The target is an EVE domain-containing protein from Clostridium.

Target sequence: MNYWWINANPHDDKNPWSWTKSLGIGQMEEWNSKNEQGGTRKYFSKVKVGDLVIGYNSGKQRELVALGKITGERHLNKDGIQVIDVIKTKDIQFPISIEEVKQNDIFKDKFLNGIKVRGTIISLTREQYDELIKMIV

Starting minibinder sequence: SEAEREEEDKQVAFRELGKYRAGIRKRVEEIGRELGLTDAEVNQLFAAAMNAVYAVLLEELRRESRRQ

In silico complex, binder last:
């Protein structure tokens, strides 16, 4: 079982999308394989059905806001686009700021650099995931 | 407007609450170990504590807003 931190950007100039405002609990979202440069998102082909997700709203918000789960690994959708499927399972009642995450040394500088990239899939260790879950209400 | 002030108060209370989250978690885990609570019971106690602190912070901000 893998654990993923997935970035959204509620204020993206072209395609704003928010874990809390753009997706309902139990609703599925197709996550496109292509980043804004046209390359394949890192980890895209490594997600498996049942993997656990924490949703991060980047940009001005910079907070963990949702929990989710992978419901479809890499496949072609009806339009021929490579996607994965994710559902939202929970809205976090008290969002966790990136500043709070930074207070825990398990989240080193290399991890923190990756969270600035919109639409990015970031791998979490089980220990990292468990530490974040302890902060969630 | 009244709705805008209420939303501002909630956002300020959320930010203030974040300063206490780690401390609240630590205390709740200590209590859980002493009482032999399950992980689910610890999480329930943590959620209750977080909500109680949030309510106090928000009521203090509401009180200040009514004086302005």
């Amino acid at each position: 079982m893998n654990y993923w931190w997935i970035n959204a950007n509620p204020h993206d100039d072209k395609n704003p999308w928010s874990w809390t405002k753009s997706l309902g609990i139990g609703q599925m979202e197709e996550w496109n394989s292509k980043n804004e440069q046209g390359g394949t998102r890192k980890y895209f082909s490594k997600v498996k059905v049942g993997d656990l997700v924490i949703g991060y709203n980047s940009g001005k918000q910079r907070e963990l806001v949702a929990l989710g789960k992978i419901t479809g690994e890499r496949h072609l959708n009806k339009d021929g686009i490579q996607v994965i499927d994710v559902i939202k399972t929970k809205d976090i009642q008290f969002p966790i700021s990136i500043e709070e995450v930074k207070q825990n040394d398990i989240f080193k500088d290399k991890f923190l650099n990756g969270i600035k990239v919109r639409g990015t899939i970031i791998s979490l260790t089980r220990e990292q995931y468990d530490e974040l879950i302890k902060m969630i209400v | 407007s009244e709705a805008e002030r209420e939303e501002e108060d909630k956002q300020v209370a959320f930010r203030e609450l974040g300063k206490y989250r780690a401390g609240i978690r630590k205390r709740v885990e200590e209590i859980g170990r002493e009482l032999g609570l399950t992980d689910a019971e610890v999480n329930q106690l943590f959620a209750a504590a977080m909500n109680a602190v949030y309510a106090v912070l928000l009521e203090e901000l509401r009180r200040e807003s009514r004086r302005q």

All structures and binding outcomes described here are predictions from modelled complexes of the two proteins, not measurements.

Against the target, the R21M/E29M mutant is predicted to perform far worse than its parent, the starting design. In the parent, binder Arg21 on helix 1 hydrogen-bonds to the backbone of target Phe94, Pro95 and Met135, forms a salt bridge with Glu100 and packs against Ile96 and its neighbours. Binder Glu29 only grazes target Lys134. The mutant has no reliable docked arrangement, plausibly because methionine offers neither arginine's charge nor its hydrogen-bond donors.

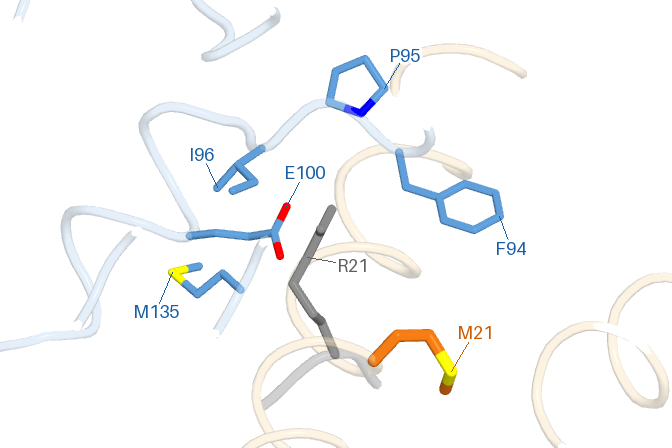
R21M is overlaid on the parent's pose near target Phe94, Glu100 and Met135, with the old side chain gray, the new one orange and target residues blue. The close-ups each come from a single predicted structure, whose polar contacts are dashed; the text follows the consensus of the predictions, so the two can differ.

For R25D with Y54V, predicted binding moves sharply downward. Binder Arg25 normally hydrogen-bonds to the backbone of target Lys134, while Tyr54 on binder helix 2 rests against target Phe94. Aspartate cannot donate that bond and valine lacks the broad aromatic face, so either loss could explain why the mutant cannot be placed with confidence.

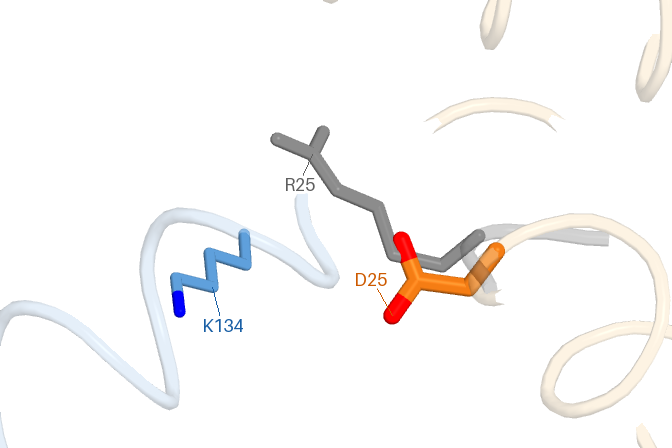
R25D is overlaid on the parent's pose beside target Lys134.

Once G18N and R21I are in the sequence, affinity is expected to be far lower. Asparagine adds bulk where binder Gly18 just brushes target Glu100, and isoleucine cannot reproduce the polar bonds of Arg21. No dependable complex emerges, and the two effects cannot be separated.

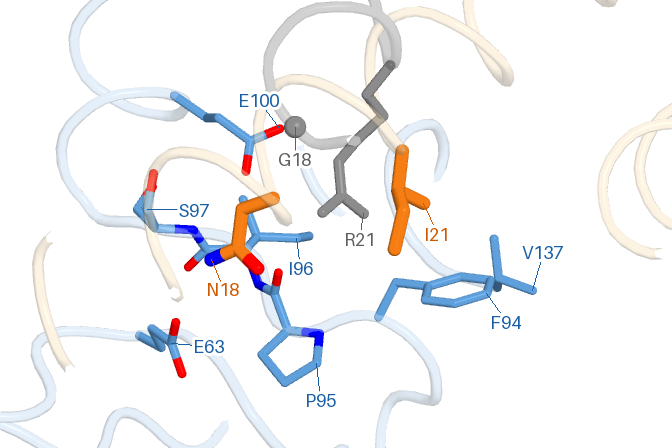
G18N and R21I are overlaid on the parent's pose near target Phe94, Pro95 and Glu100.

The R25D/A47F mutant is predicted to bind far less well than the parent. Besides removing the arginine that bonds to target Lys134, it puts a large ring where binder Ala47 lightly meets target Val137. Crowding is possible, although the mutant's placement is too uncertain to show it.

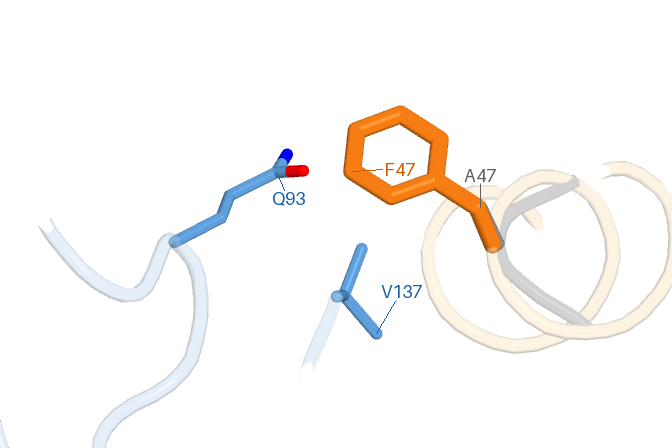
A47F is overlaid on the parent's pose beside target Gln93 and Val137.

With L35E and L61A, computed binding moves upward, and this mutant becomes the parent. Neither binder position, 35 on helix 1 or 61 on helix 2, touches the target consistently before or after mutation. The contacts therefore do not explain the gain.

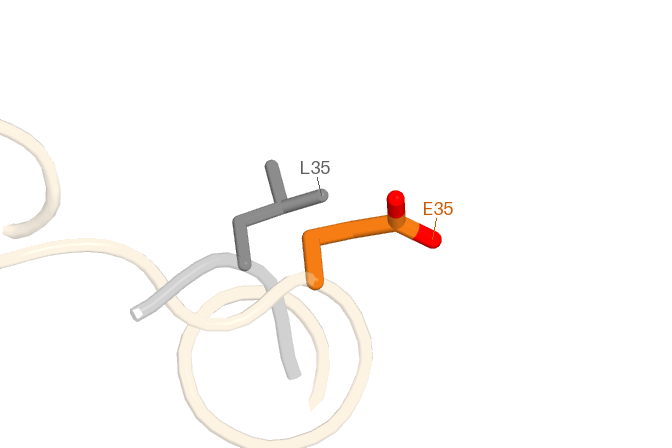
L35E is shown with no target residue close enough to draw.

Once L17H and E29L are introduced, predicted affinity is far lower. Binder Leu17 lies against target Phe94, whereas Glu29 is peripheral. A more polar histidine may suit the phenyl ring poorly, but the mutant yields no trustworthy complex and neither mutation is tested alone.

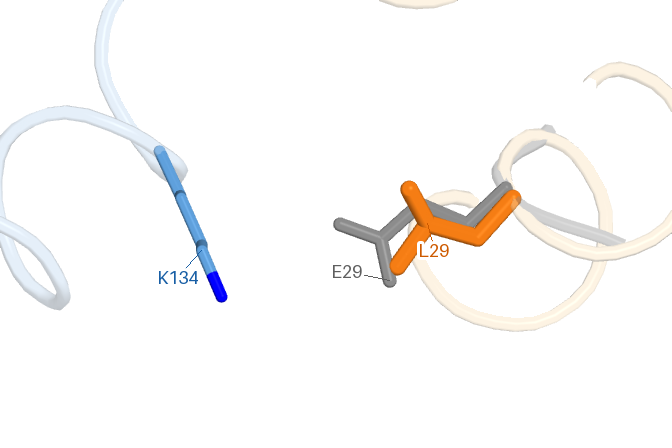
E29L is overlaid on the parent's pose beside target Lys134.

Against the target, R21S/E29D is expected to fare far worse than the parent. Aspartate keeps the charge at binder position 29, but serine at 21 is probably too short to span the target backbone and Glu100 as arginine does. The binding mode is left unresolved.

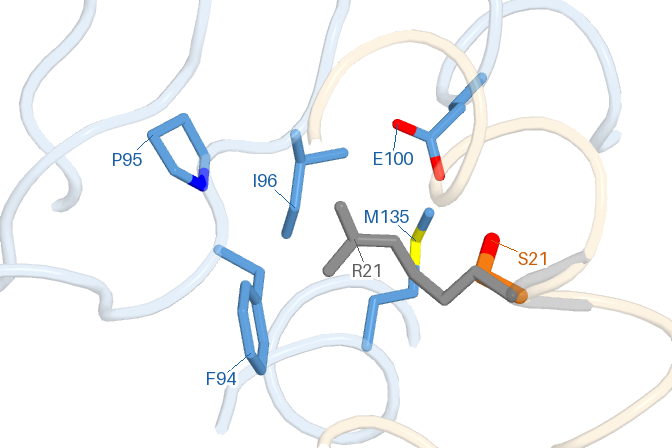
R21S is overlaid on the parent's pose near target Phe94, Glu100 and Met135.

For R21Y with R25D, the direction of predicted binding is steeply downward. Both binder arginines that bond to the target backbone are replaced, and no convincing pose remains. Tyrosine is large but uncharged, and size is presumably no substitute for a guanidinium group.

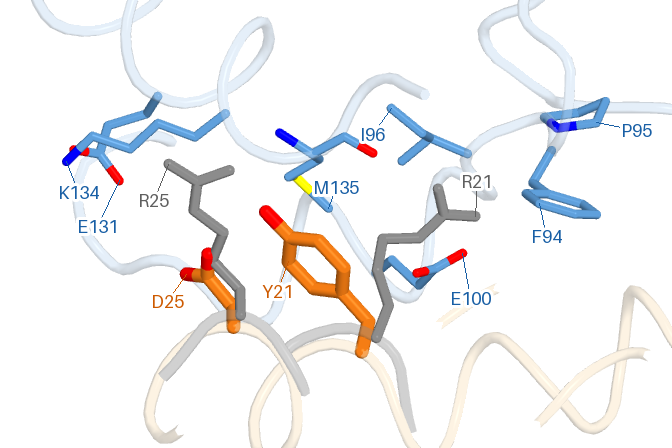
R21Y and R25D are overlaid on the parent's pose near target Glu100, Lys134 and Met135.

Once F14I and F46Y are in the sequence, modelled affinity is higher, and both are carried forward. Binder Ile14 packs against target Pro95, where Phe14 had met Phe94. Binder Tyr46 still lies against target Met135 and gains a hydrogen bond to its backbone, but gives up contact with Val137. Binder Arg21 also stops packing against Phe94. Either the repacking or the new bond could account for the gain.

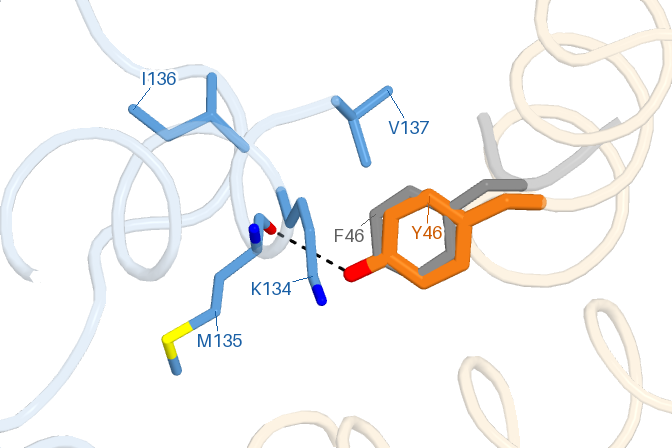
F46Y is shown with target Lys134, Met135, Ile136 and Val137.

The Y46R/M50Q mutant is predicted to perform far worse than this new parent. Binder Arg46 leaves target Met135 to contact Lys134 and bond to its backbone. Binder Gln50 bonds to the backbone of target Val137 but loses the packing of Met50 against Phe94 and Val137. Meanwhile, binder Arg25 trades its backbone bond for a salt bridge with target Glu131 and sits near the like charge of Lys134. The new polar bonds apparently do not repay the lost nonpolar packing.

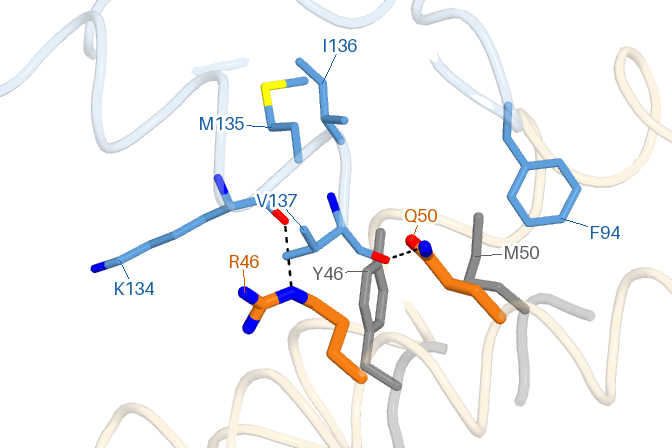
Y46R and M50Q are shown with target Phe94, Lys134, Met135 and Val137.

With R21V and Y54A, computed binding falls steeply. Valine cannot supply the polar bonds of binder Arg21, and alanine removes the ring that meets target Phe94. Weakening both helices' contacts at once may be why no clear docking is found.

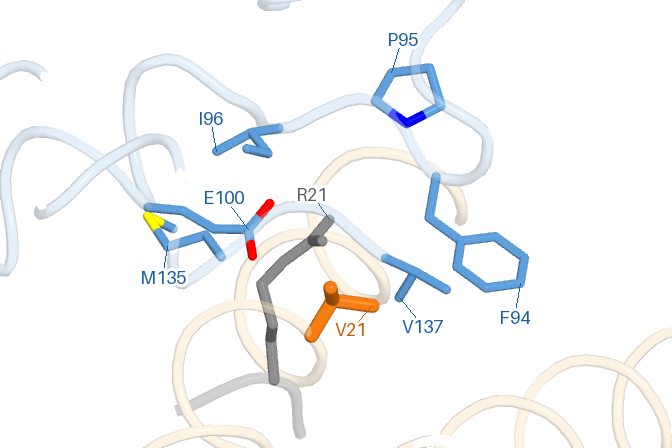
R21V is overlaid on the parent's pose near target Phe94, Glu100 and Met135.

Once R21K and R25S are present, affinity is expected to be far lower. Lysine keeps the positive charge but lacks arginine's flat array of donors, and serine is unlikely to reach the backbone of target Lys134. The complex is poorly defined, hinting that charge alone is insufficient at binder position 21, although R25S confounds that reading.

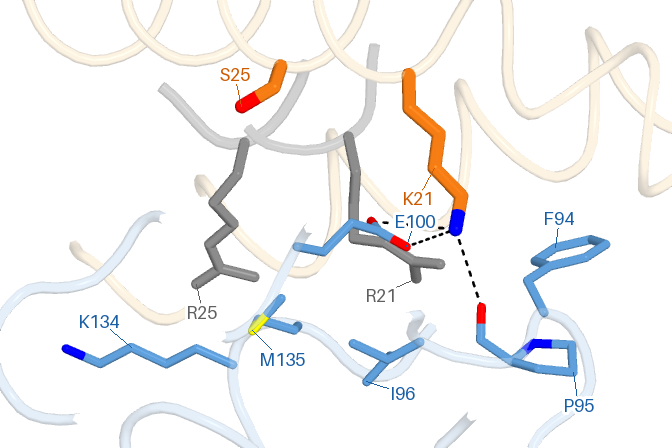
R21K and R25S are shown with target Phe94, Glu100, Lys134 and Met135.

Against the target, L17V/R25Y is predicted to do worse than the parent. Binder Val17 still touches target Phe94, and Tyr25 leans on target Lys134 without the former backbone hydrogen bond. Binder Ile14 and Arg21 gain packing against Phe94, while Arg21 loses it against target Ile96. The missing bond or the smaller valine may be the cost, with the retained packing perhaps limiting the damage.

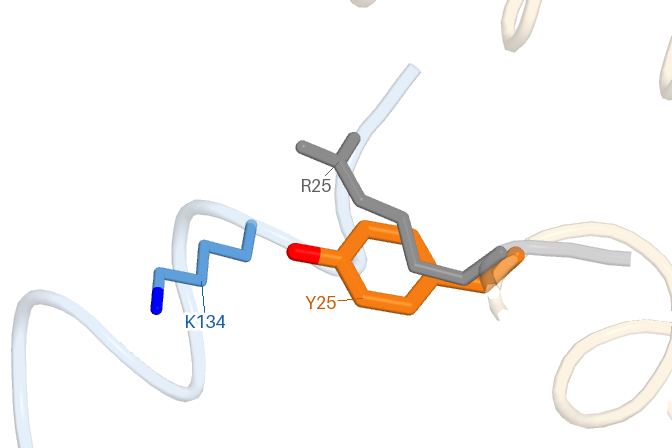
R25Y is shown beside target Lys134.

For R21L with Y46P, predicted binding drops sharply. Leucine cannot pair with target Glu100, while proline removes the tyrosine that bonds to target Met135 and may distort binder helix 2. The mutant adopts no credible bound position.

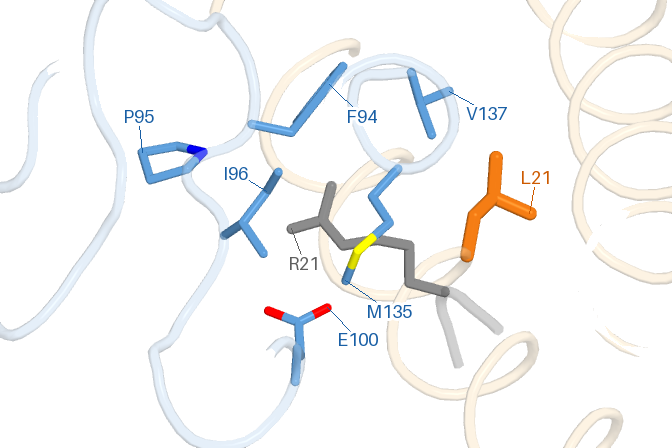
R21L is shown with target Phe94, Pro95, Glu100 and Met135.

Once R21M and E29F are in place, computed affinity is far lower. The docking is again uncertain, as with R21M/E29M. Since binder Glu29 scarcely reaches target Lys134, loss of the Arg21 bonding network is the likelier shared cause.

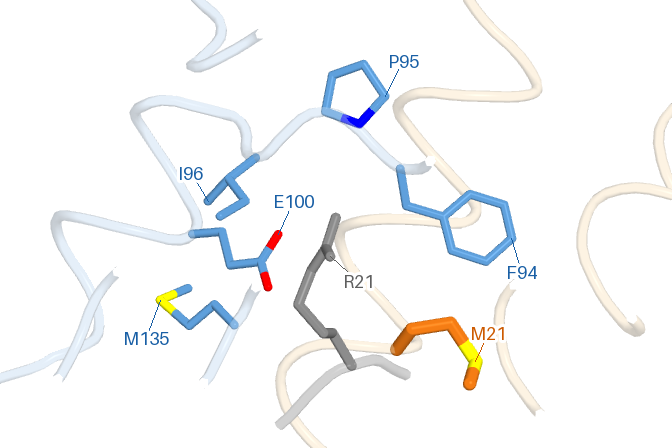
R21M is shown with target Phe94, Ile96, Glu100 and Met135.

The G18I/A47R mutant is expected to bind far more weakly than the parent. Binder Arg47 bonds to the backbone of target Ile136 and packs against Val137, while Ile18 only skims target Pro95 and Glu100. However, binder Arg21 loses its bond to target Met135, binder Asn51 loses its bond to target Gln93, and Ile14 shifts from Pro95 to Phe94. Bulk at these small positions may push the binder out of register.

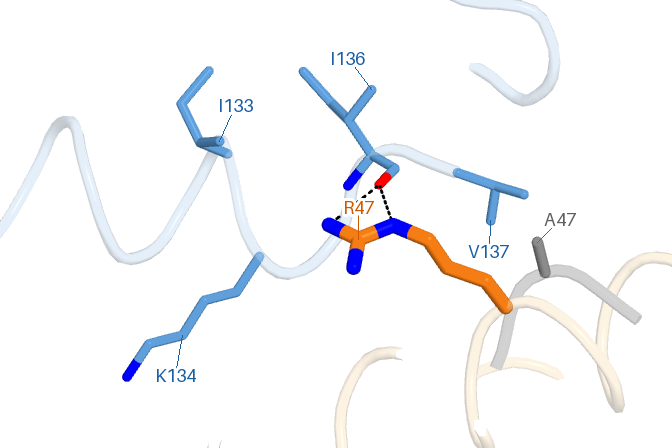
A47R is shown with target Ile133, Lys134, Ile136 and Val137.

With G18K and R25D, modelled binding heads sharply downward. Lysine at binder position 18 could in principle pair with target Glu100, but there is no reliable complex to support this. As in the other R25D mutants, losing the donor to the target Lys134 backbone probably contributes.

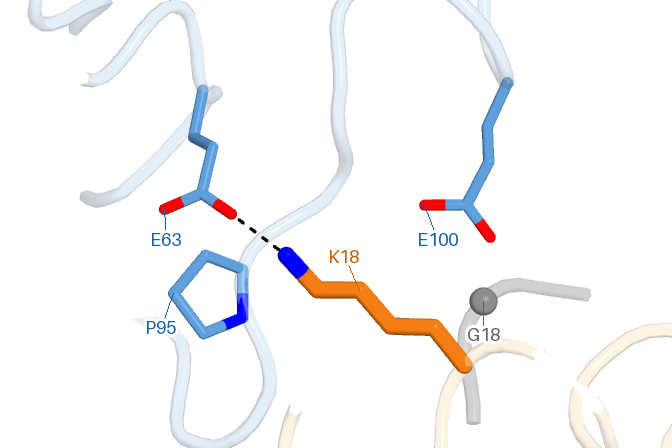
G18K is shown with target Glu63, Pro95 and Glu100.

Once N43D and Y46F are in the sequence, predicted affinity is higher, and both are kept. Binder position 43 makes no lasting target contact with either side chain. The restored Phe46 gives up the hydrogen bond to target Met135 but packs against both Met135 and Val137, and binder Arg21 loses packing against target Glu100 while keeping the salt bridge. The tyrosine hydroxyl thus seems dispensable, although neither mutation can be credited alone.

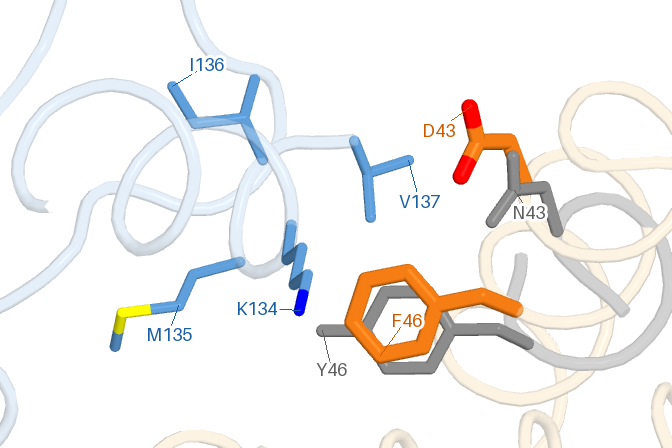
Y46F and N43D are shown with target Lys134, Met135, Ile136 and Val137.

This mutant is the best of the series and is predicted to bind far better than the starting design, with a confidently modelled interface. Its net mutations are F14I, L35E, N43D and L61A.

Final sequence: SEAEREEEDKQVAIRELGKYRAGIRKRVEEIGREEGLTDAEVDQLFAAAMNAVYAVLLEEARRESRRQ

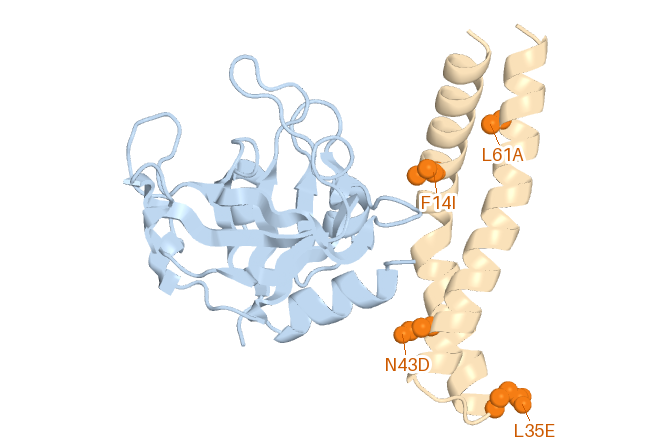
The whole final complex shows the target in pale blue and the binder in pale orange, with side chains that differ from the start as orange spheres.

The predictions favor a binder that combines hydrogen bonds to the target backbone with nonpolar packing. On helix 1, they favor Arg21, which links the backbone of target Phe94, Pro95 and Met135 and pairs with Glu100, and Arg25, which bonds to the backbone of target Lys134. Binder Leu17, Met50 and Tyr54 supply hydrophobic surface around target Phe94, with Ile14 against target Pro95, Phe46 against target Met135 and Val137, and Asn51 hydrogen-bonded to target Gln93.

The predictions disfavor replacing either arginine, even where the charge at 21 is kept, placing strongly polar side chains at binder positions 46 and 50, and enlarging Gly18 and Ala47. Because every mutant carries a pair of mutations, these preferences for individual positions remain inferences.